# A nanobody interface with a Bacteroidota PqqD family protein

The target was a PqqD family protein from Bacteroidota, or possibly one domain of it: MRLKRKLAISENGFIFDPTTGESFSTNNEGIEIIQLLNQQKSDEEIKKYFIENYDIDETGFERSYLDFVTTLRYFNLIEDEQN

The starting binder was a nanobody of 124 residues: QVKLEESGGGSVQTGGSLRLTCAASGRTSSTKVMGWFRQAPGKEREFVSGIVLSNDLMGYADSVKGRFTISRDNAKNTVDLQMNSLKPEDTAIYYCAARKEYDSFSAEERYDYWGQGTQVTVSS

A model of the two together, with the target as the first chain:
């Protein structure tokens, strides 16, 4: 899964959809997830990044990540992977 | 079952600031999104800003981005709208809204609960 290509994403994680004119922002954890999705990292790669770089619970991250990605999907910000 | 009450409205000069607060009470545990809408005289109600309560995904109408900031305080069951650099065009009744389902922030018809509104007046 990945962010839609048409989105403009700032260094600080601010998202602009030029087709709808809608703007989005999020907290620091969400910013990093957005940046990794924009780099086309897999769910497992993103999980490994967070587990290796922060002292966080794996199961807790998986739940938060799923909630955030589900939210992005409902707000039409991501598309499914082709492979 | 969820009651929303707005506060913080008032009159201010152009360039001024106001902070609106929406207090949620009742069975709030199922609420996933809260937002602000506004209605100026003679116009249809329009989306201002919204926030997903679990993860802080936030949305802003183009007319207010950079000037308005939405935030939440889960301990108080409140959502605030900080309004800076106010313009006469921001004059409206501001409504707090909440819903139990994820959906587009601007989909007015999908919000389950509404406050009674608070007046904001910005003079020249």
């Amino acid at each position: 899964m990945r962010l839609k290509r048409k989105l403009a994403i700032s260094e600080n994680g601010f998202i602009f959809d030029p087709t709808t004119g809608e703007s989005f922002s999020t907290n620091n954890e969400g910013i990093e997830i957005i940046q990794l999705l924009n780099q086309q990292k897999s769910d497992e790669e993103i999980k490994k990044y967070f587990i290796e770089n922060y002292d966080i619970d794996e199961t807790g991250f998986e739940r938060s990540y799923l909630d955030f990605v589900t939210t992005l999907r409902y707000f039409n910000l991501i598309e499914d992977e082709q492979n | 079952q969820v009651k929303l009450e707005e506060s913080g409205g008032g009159s201010v000069q152009t360039g001024g600031s106001l902070r609106l607060t929406c207090a949620a009470s009742g069975r709030t545990s199922s609420t996933k999104v809260m937002g602000w809408f506004r209605q100026a005289p003679g116009k249809e109600r329009e989306f201002v800003s919204g926030i997903v309560l679990s993860n802080d995904l936030m949305g802003y109408a183009d007319s207010v981005k950079g000037r308005f900031t939405i935030s939440r305080d889960n301990a108080k069951n409140t959502v605030d709208l900080q309004m800076n650099s106010l313009k006469p065009e921001d004059t409206a009744i501001y409504y707090c809204a909440a819903r139990k389902e994820y959906d587009s922030f601007s989909a007015e018809e999908r919000y389950d609960y509404w406050g009674q509104g608070t007046q904001v007046t910005v003079s020249s």

The site combined a helical face of the target (Asp67, Phe68, Thr71, Leu72, Tyr74 and Phe75) with a strand (Glu22 to Ser25) and the following loop (Thr26 and Asn27). The nanobody met it mainly through its second and third complementarity-determining regions, CDR2 and CDR3. Residues are numbered sequentially along each chain, without an antibody numbering scheme.

Every structure and outcome here reflects a computational prediction of the interface, not a laboratory measurement. Each step mutated the parent sequence, meaning the best binder up to that point, and was judged against it. Only an improved variant replaced the parent.

## CDR3 and the helical face

The first step was Tyr102Val/Glu108Ala. In CDR3, Tyr102 had hydrogen-bonded to target Asp67 and rested against Tyr74, while Glu108 had no steady contact. All told, the variant was predicted to bind more strongly, and it became the parent sequence. Val102 lay against target Thr71 and Tyr74, Ala108 stayed clear, and framework Lys65 lost its hydrogen bond to target Ser23. A compact nonpolar group may have suited the helix, although either mutation could have supplied the gain.

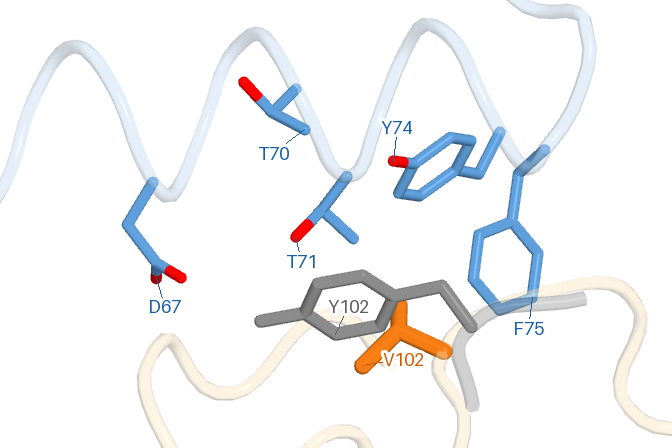
Tyr102Val beside target Asp67, Thr71 and Tyr74, with the old side chain in gray, the new one in orange and target residues in blue. Dashes in these pictures mark polar contacts in a single prediction; the description keeps to bonds found in a majority of the models.

Val102Phe/Phe105Val altered that valine and a ring that had lain against target Phe24 and Phe75. With both in place, modelled binding was far worse. No reliable bound arrangement emerged, perhaps because valine could not span two aromatic partners as Phe105 had.

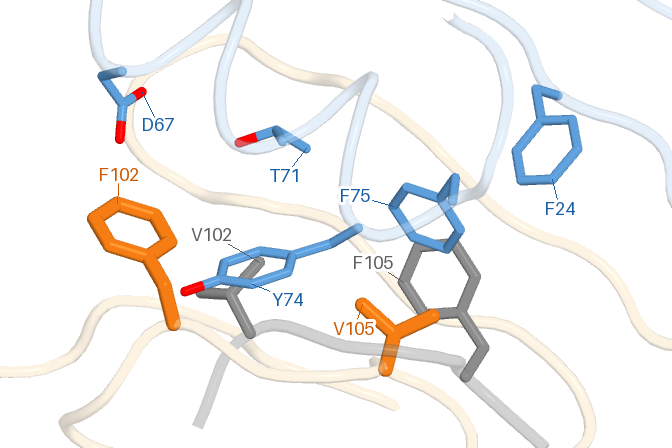
Val102Phe/Phe105Val near target Phe24, Thr71, Tyr74 and Phe75.

## CDR2 and CDR3 around the hydrophobic patch

Leu57Met/Asp103Met replaced a CDR2 leucine nestled among target Phe24, Thr71, Leu72 and Phe75, and an aspartate that only grazed Tyr74 and Phe75. In the presence of the two methionines, predicted binding appeared diminished. Met57 kept the same partners and Met103 brushed target Phe75, but binder Val52 lost touch with target Thr71. The flexible methionine may have fitted the patch less snugly than leucine.

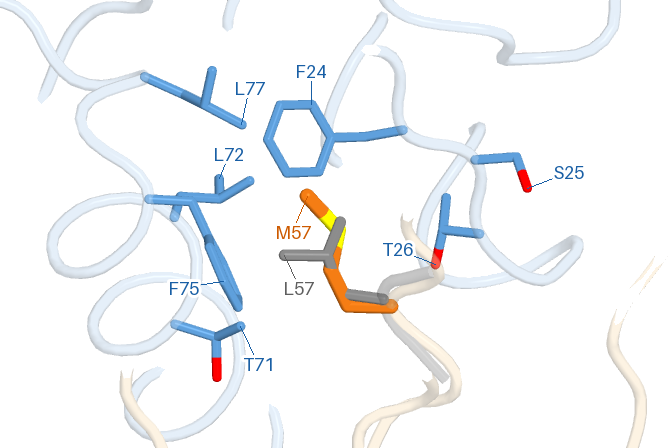
Leu57Met among target Phe24, Thr71, Leu72 and Phe75.

The next step was Asn55His/Val102Phe. Asn55 had hydrogen-bonded to target Asp67 and Thr71 and leaned on Phe68, while Val102 had touched Thr71 and Tyr74. What followed was a large impairment in computed binding. His55 met target Asp67 and Phe68 without hydrogen bonds, Phe102 lay on Tyr74 and Phe75, and binder Ser54 lost its own bond to Asp67. The ring at 55 probably could not reproduce the geometry of the small amide.

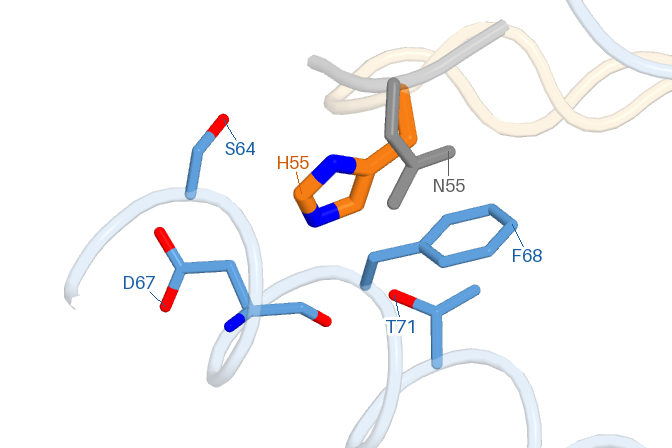
Asn55His beside target Asp67, Phe68 and Thr71.

Leu57Phe/Phe105Asn changed both residues that lay between target Phe24 and Phe75. As a result, predicted affinity fell sharply. Phe57 spread farther, reaching target Ile15, Thr26, Phe68 and Leu77, but Asn105 made no lasting contact and binder Asp56 lost its hydrogen bond to target Asn27. Broader packing at 57 apparently did not make up for the missing ring at 105, and may itself have crowded the loop.

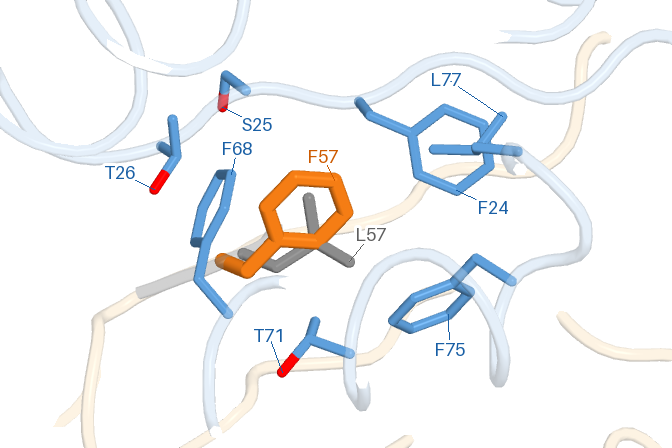
Leu57Phe among target Phe24, Phe68, Thr71, Phe75 and Leu77.

In Ser54Arg/Asp103Phe, the serine had donated a hydrogen bond to target Asp67, and the aspartate had skimmed Tyr74 and Phe75. By the calculation, the pair appeared to compromise binding. Arg54 formed a salt bridge with target Asp67, Phe103 hardly reached Phe75, and binder Val102 left target Thr71. Exposed salt bridges often repay little of the cost of shedding water, which may explain why this one brought no net benefit.

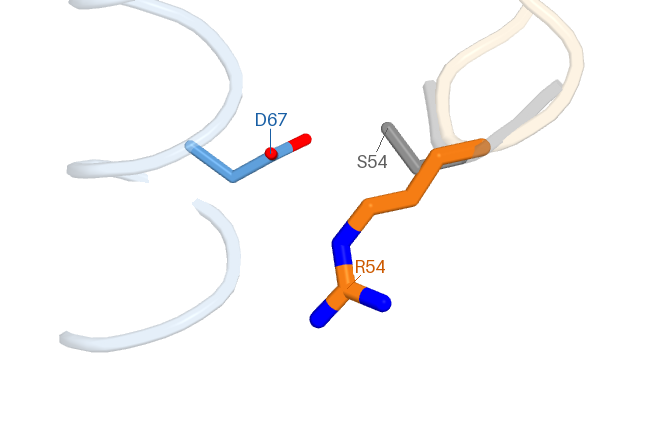
Ser54Arg beside target Asp67.

## The strand edge and neighboring loops

Met58Asn/Val102Ala shortened two side chains. Met58 had paired its backbone with target Ser25 and rested on Ser25 and Thr26, while Val102 had touched Thr71 and Tyr74. Overall, the variant was expected to bind more strongly, and it became the parent sequence. Asn58 preserved the backbone pairing, and Ala102 made only glancing contact with the helix. Binder Asp103 settled against target Tyr74, and Lys65 regained its bond to target Ser23. A polar residue plausibly suited the strand edge, and alanine may have left CDR3 room to settle.

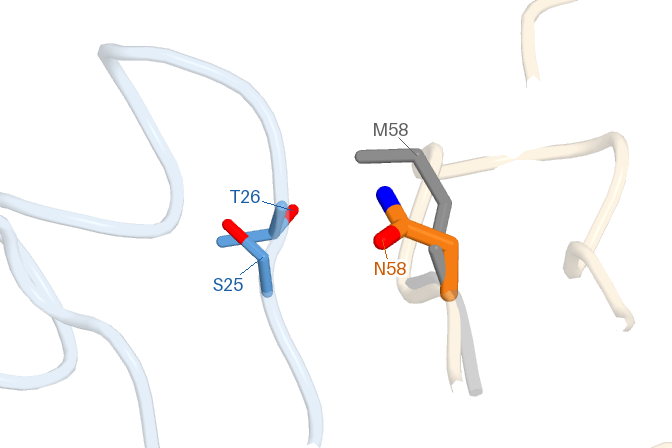
Met58Asn alongside target Ser25 and Thr26.

Arg99Met/Asp103Ser removed two CDR3 charges. Arg99 had no steady target contact, whereas Asp103 now rested on target Tyr74. With these mutations, the binder was predicted to bind far worse. Met99 remained apart and Ser103 just brushed target Phe75. Binder Ser104 gained a hydrogen bond to target Glu22, but Leu57 left target Leu72 and framework Tyr60 lost its backbone bond to target Ser23. Such scattered changes suggested that the charges had helped to position the loops.

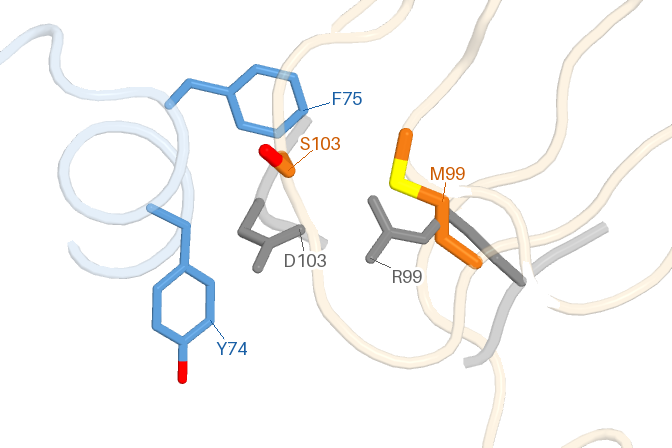
Arg99Met/Asp103Ser with target Tyr74 and Phe75.

Val52Leu/Leu57Tyr enlarged two CDR2 residues. Val52 had contacted target Thr71 and Phe75, and Leu57 had contacted Phe24, Leu72 and Phe75. Modelled binding appeared greatly diminished. The complex could not be placed with confidence, possibly because two larger groups competed for space around target Phe75.

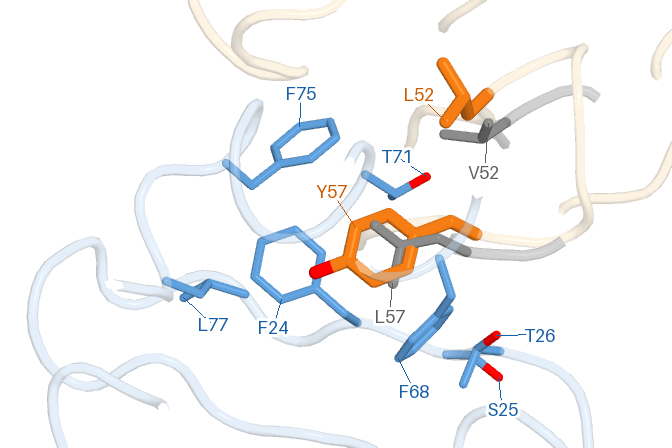
Val52Leu/Leu57Tyr near target Phe24, Phe68, Thr71 and Phe75.

Asn55His/Asn58Lys exchanged both CDR2 asparagines. Asn55 had bonded to target Asp67 and Thr71 and, through backbone hydrogen bonds, to Thr26 and Asn27; Asn58 had lain along Ser25. The predicted consequence was severe impairment. Of the hydrogen bonds at 55, only that to target Thr26 survived. Lys58 retained just the backbone pairing, and binder Asp56 lost its bond to target Asn27. The polar network linking the target's helix and loop seemed to have loosened.

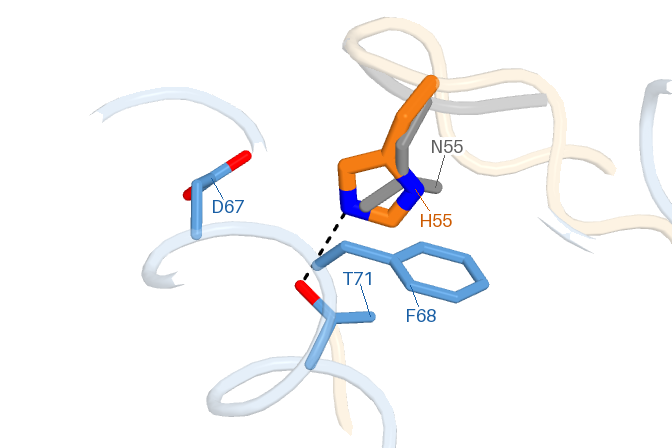
Asn55His with target Asp67, Phe68 and Thr71.

Thr31Val/Gly59Ala involved a CDR1 threonine with no steady contact and a CDR2 glycine that grazed target Ser23 and Phe24. As a result of the pair, computed affinity increased, and this variant became the parent sequence. Neither new residue added a contact, and binder Tyr60 lost its backbone bond to target Ser23, so the contacts did not explain the gain. Alanine may have restricted the backbone's flexibility.

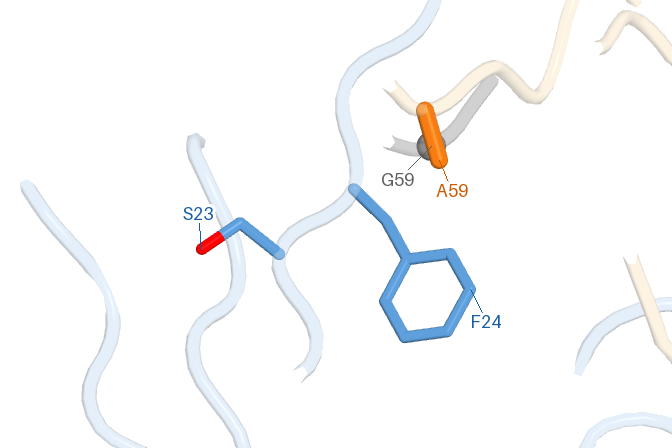
Gly59Ala beside target Ser23 and Phe24.

## The polar network of CDR2

Asn55His/Ala102Ile replaced the asparagine bridging the target's helix and loop, along with an alanine that skimmed Thr71, Tyr74 and Phe75. In the model, the mutations appeared to compromise binding severely. His55 kept backbone bonds to the loop but exchanged target Asp67 and Thr71 for Glu29 and Ser64. Ile102 lay against target Thr71 and Tyr74, and binder Asp56 again lost its bond to target Asn27. The new hydrogen bonds were apparently poor substitutes for the original ones.

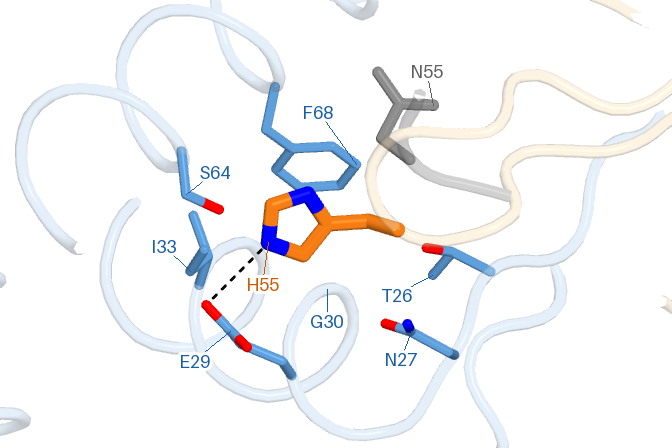
Asn55His among target Thr26, Asn27, Glu29, Ser64 and Phe68.

Ser54Asn/Asn55Gly altered both residues that hydrogen-bonded to target Asp67. On balance, the variant was predicted to bind much more weakly. Asn54 made a backbone hydrogen bond with target Thr71, Gly55 scarcely touched the helix, and binder Asp56 came close to the like-charged target Glu29. Loss of the anchor on Asp67, compounded by repulsion, was a likely cause.

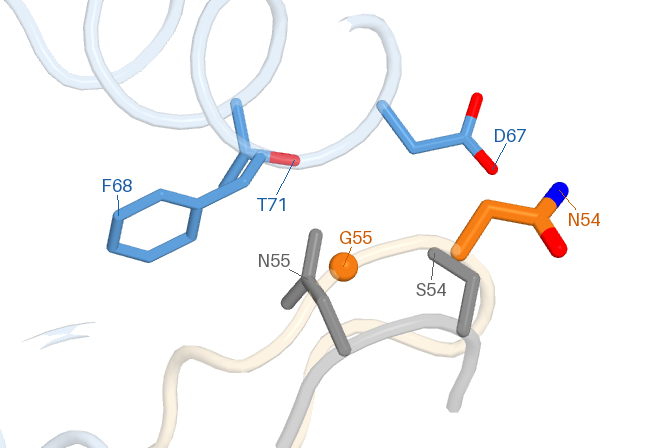
Ser54Asn/Asn55Gly near target Asp67, Phe68 and Thr71.

Asp56Gly/Asn58Tyr changed the aspartate bonded to target Asn27 and an asparagine that, in this parent, held Ser25 through both backbone pairing and an additional hydrogen bond. With the pair in place, expected binding was far worse. Gly56 only skirted target Ser25 and Thr26. Tyr58 lay on those residues and kept the pairing but not the additional bond, while binder Asn55 lost its backbone bond to target Asn27. Packing seemed unable to replace these polar links.

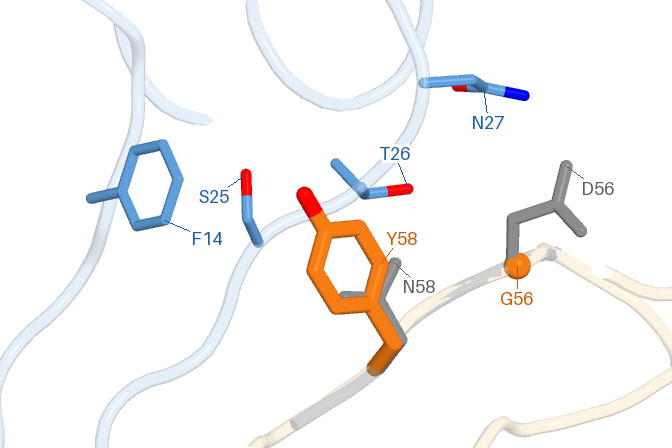
Asp56Gly/Asn58Tyr alongside target Ser25, Thr26 and Asn27.

Asp56Phe/Leu57Ile replaced the partner of target Asn27 and the leucine set among Phe24, Thr71, Leu72 and Phe75. In their presence, predicted binding appeared much reduced. No dependable complex was obtained. Phenylalanine lacked the aspartate's hydrogen-bonding group, and isoleucine, branching closer to the backbone, may have fitted the patch poorly.

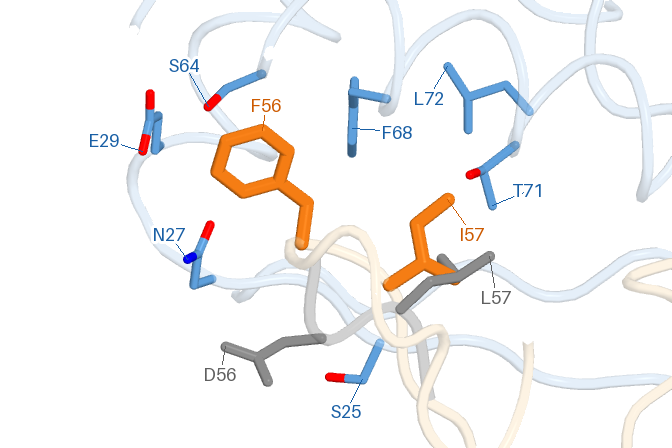
Asp56Phe/Leu57Ile near target Asn27, Phe68, Thr71 and Leu72.

Val52Met/Asp56Glu lengthened the residue touching target Thr71 and Phe75 and the one bonded to Asn27. What followed was a major impairment in modelled binding. The binder's placement was left uncertain. Since both mutations preserved general chemical character, length may have mattered at one or both positions.

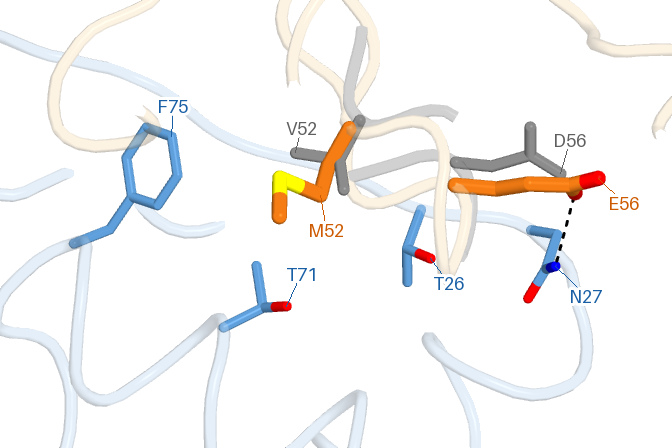
Val52Met/Asp56Glu near target Asn27, Thr71 and Phe75.

Asp56Thr/Asn58Lys again changed the residues holding target Asn27 and Ser25. Predicted affinity decreased steeply as a result. Thr56 hydrogen-bonded to target Thr26 and Asn27, but Lys58 kept only the backbone pairing, and binder Asn55 lost its bonds to the target loop and its contact with Phe68. Gains elsewhere, including binder Ser106 bonding to target Glu22, apparently did not offset the disturbance around Asn55.

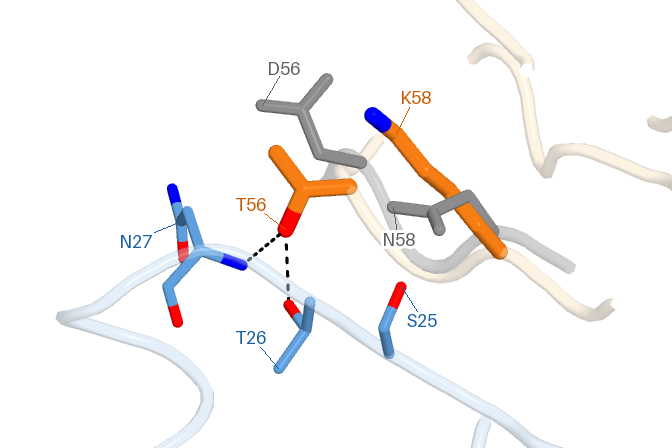
Asp56Thr/Asn58Lys alongside target Ser25, Thr26 and Asn27.

## Contacts around target Phe75 and the helix

Val52Phe/Phe105Ala added a ring where valine had met target Thr71 and Phe75, and removed the one lying on Phe24 and Phe75. According to the prediction, this greatly compromised binding. No trustworthy docked structure resulted, suggesting that aromatic bulk could not simply be moved from CDR3 to CDR2.

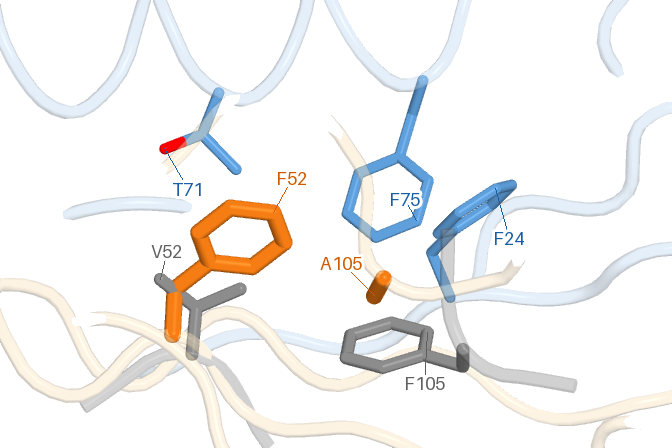
Val52Phe/Phe105Ala near target Phe24, Thr71 and Phe75.

Asn55Lys/Phe105Asn replaced the amide bonded to target Asp67 and Thr71 and the ring against Phe24 and Phe75. Taken together, the mutations were predicted to weaken binding greatly. The model found no convincing arrangement. Lysine might have paired with target Asp67, but the variant probably sacrificed a polar and a hydrophobic anchor at once.

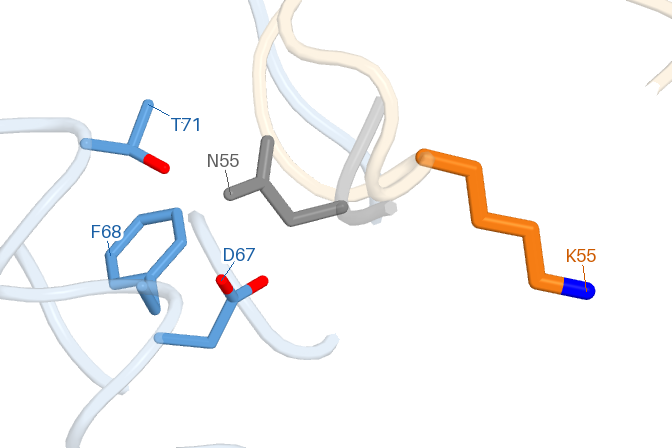
Asn55Lys beside target Asp67, Phe68 and Thr71.

## The resulting interface

The best design carried Thr31Val/Met58Asn/Gly59Ala/Tyr102Ala/Glu108Ala relative to the start. It was predicted to bind far better than the starting nanobody, with a confidently modelled interface.

Its sequence was: QVKLEESGGGSVQTGGSLRLTCAASGRTSSVKVMGWFRQAPGKEREFVSGIVLSNDLNAYADSVKGRFTISRDNAKNTVDLQMNSLKPEDTAIYYCAARKEADSFSAAERYDYWGQGTQVTVSS

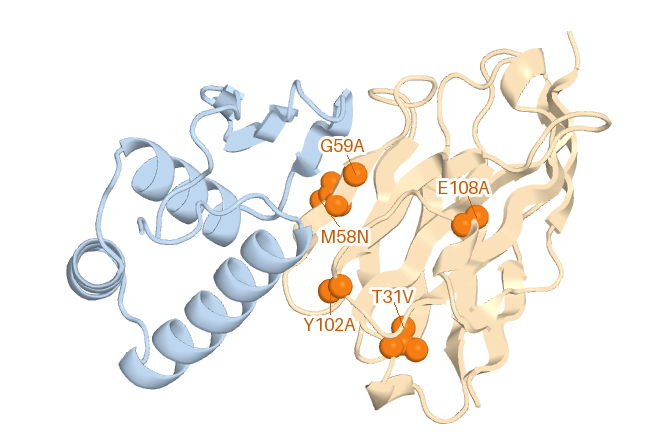
The whole final complex, with the target in pale blue, the binder in pale orange and side chains differing from the start as orange spheres.

Because mutations came in pairs, preferences at individual positions remain inferences. The predictions favored a closely fitted hydrophobic group around target Phe24, Thr71, Leu72 and Phe75, formed by a small branched Val52, a leucine at 57 and an aromatic Phe105. Beside it they favored short polar side chains: Ser54 and Asn55 for target Asp67, Asn55 also for Thr71, Asp56 for Asn27, and Asn58 along the strand at Ser25. Framework Lys65 added a bond to target Ser23. The preferred binder had alanine at 59 and 102 and retained Arg99 and Asp103, the latter against target Tyr74.

The predictions argued against enlarging binder position 52, replacing Leu57, removing the ring at 105, or giving up the short polar residues at 54 to 56 and 58. Extra packing or new hydrogen bonds did not rescue variants that disturbed these anchors.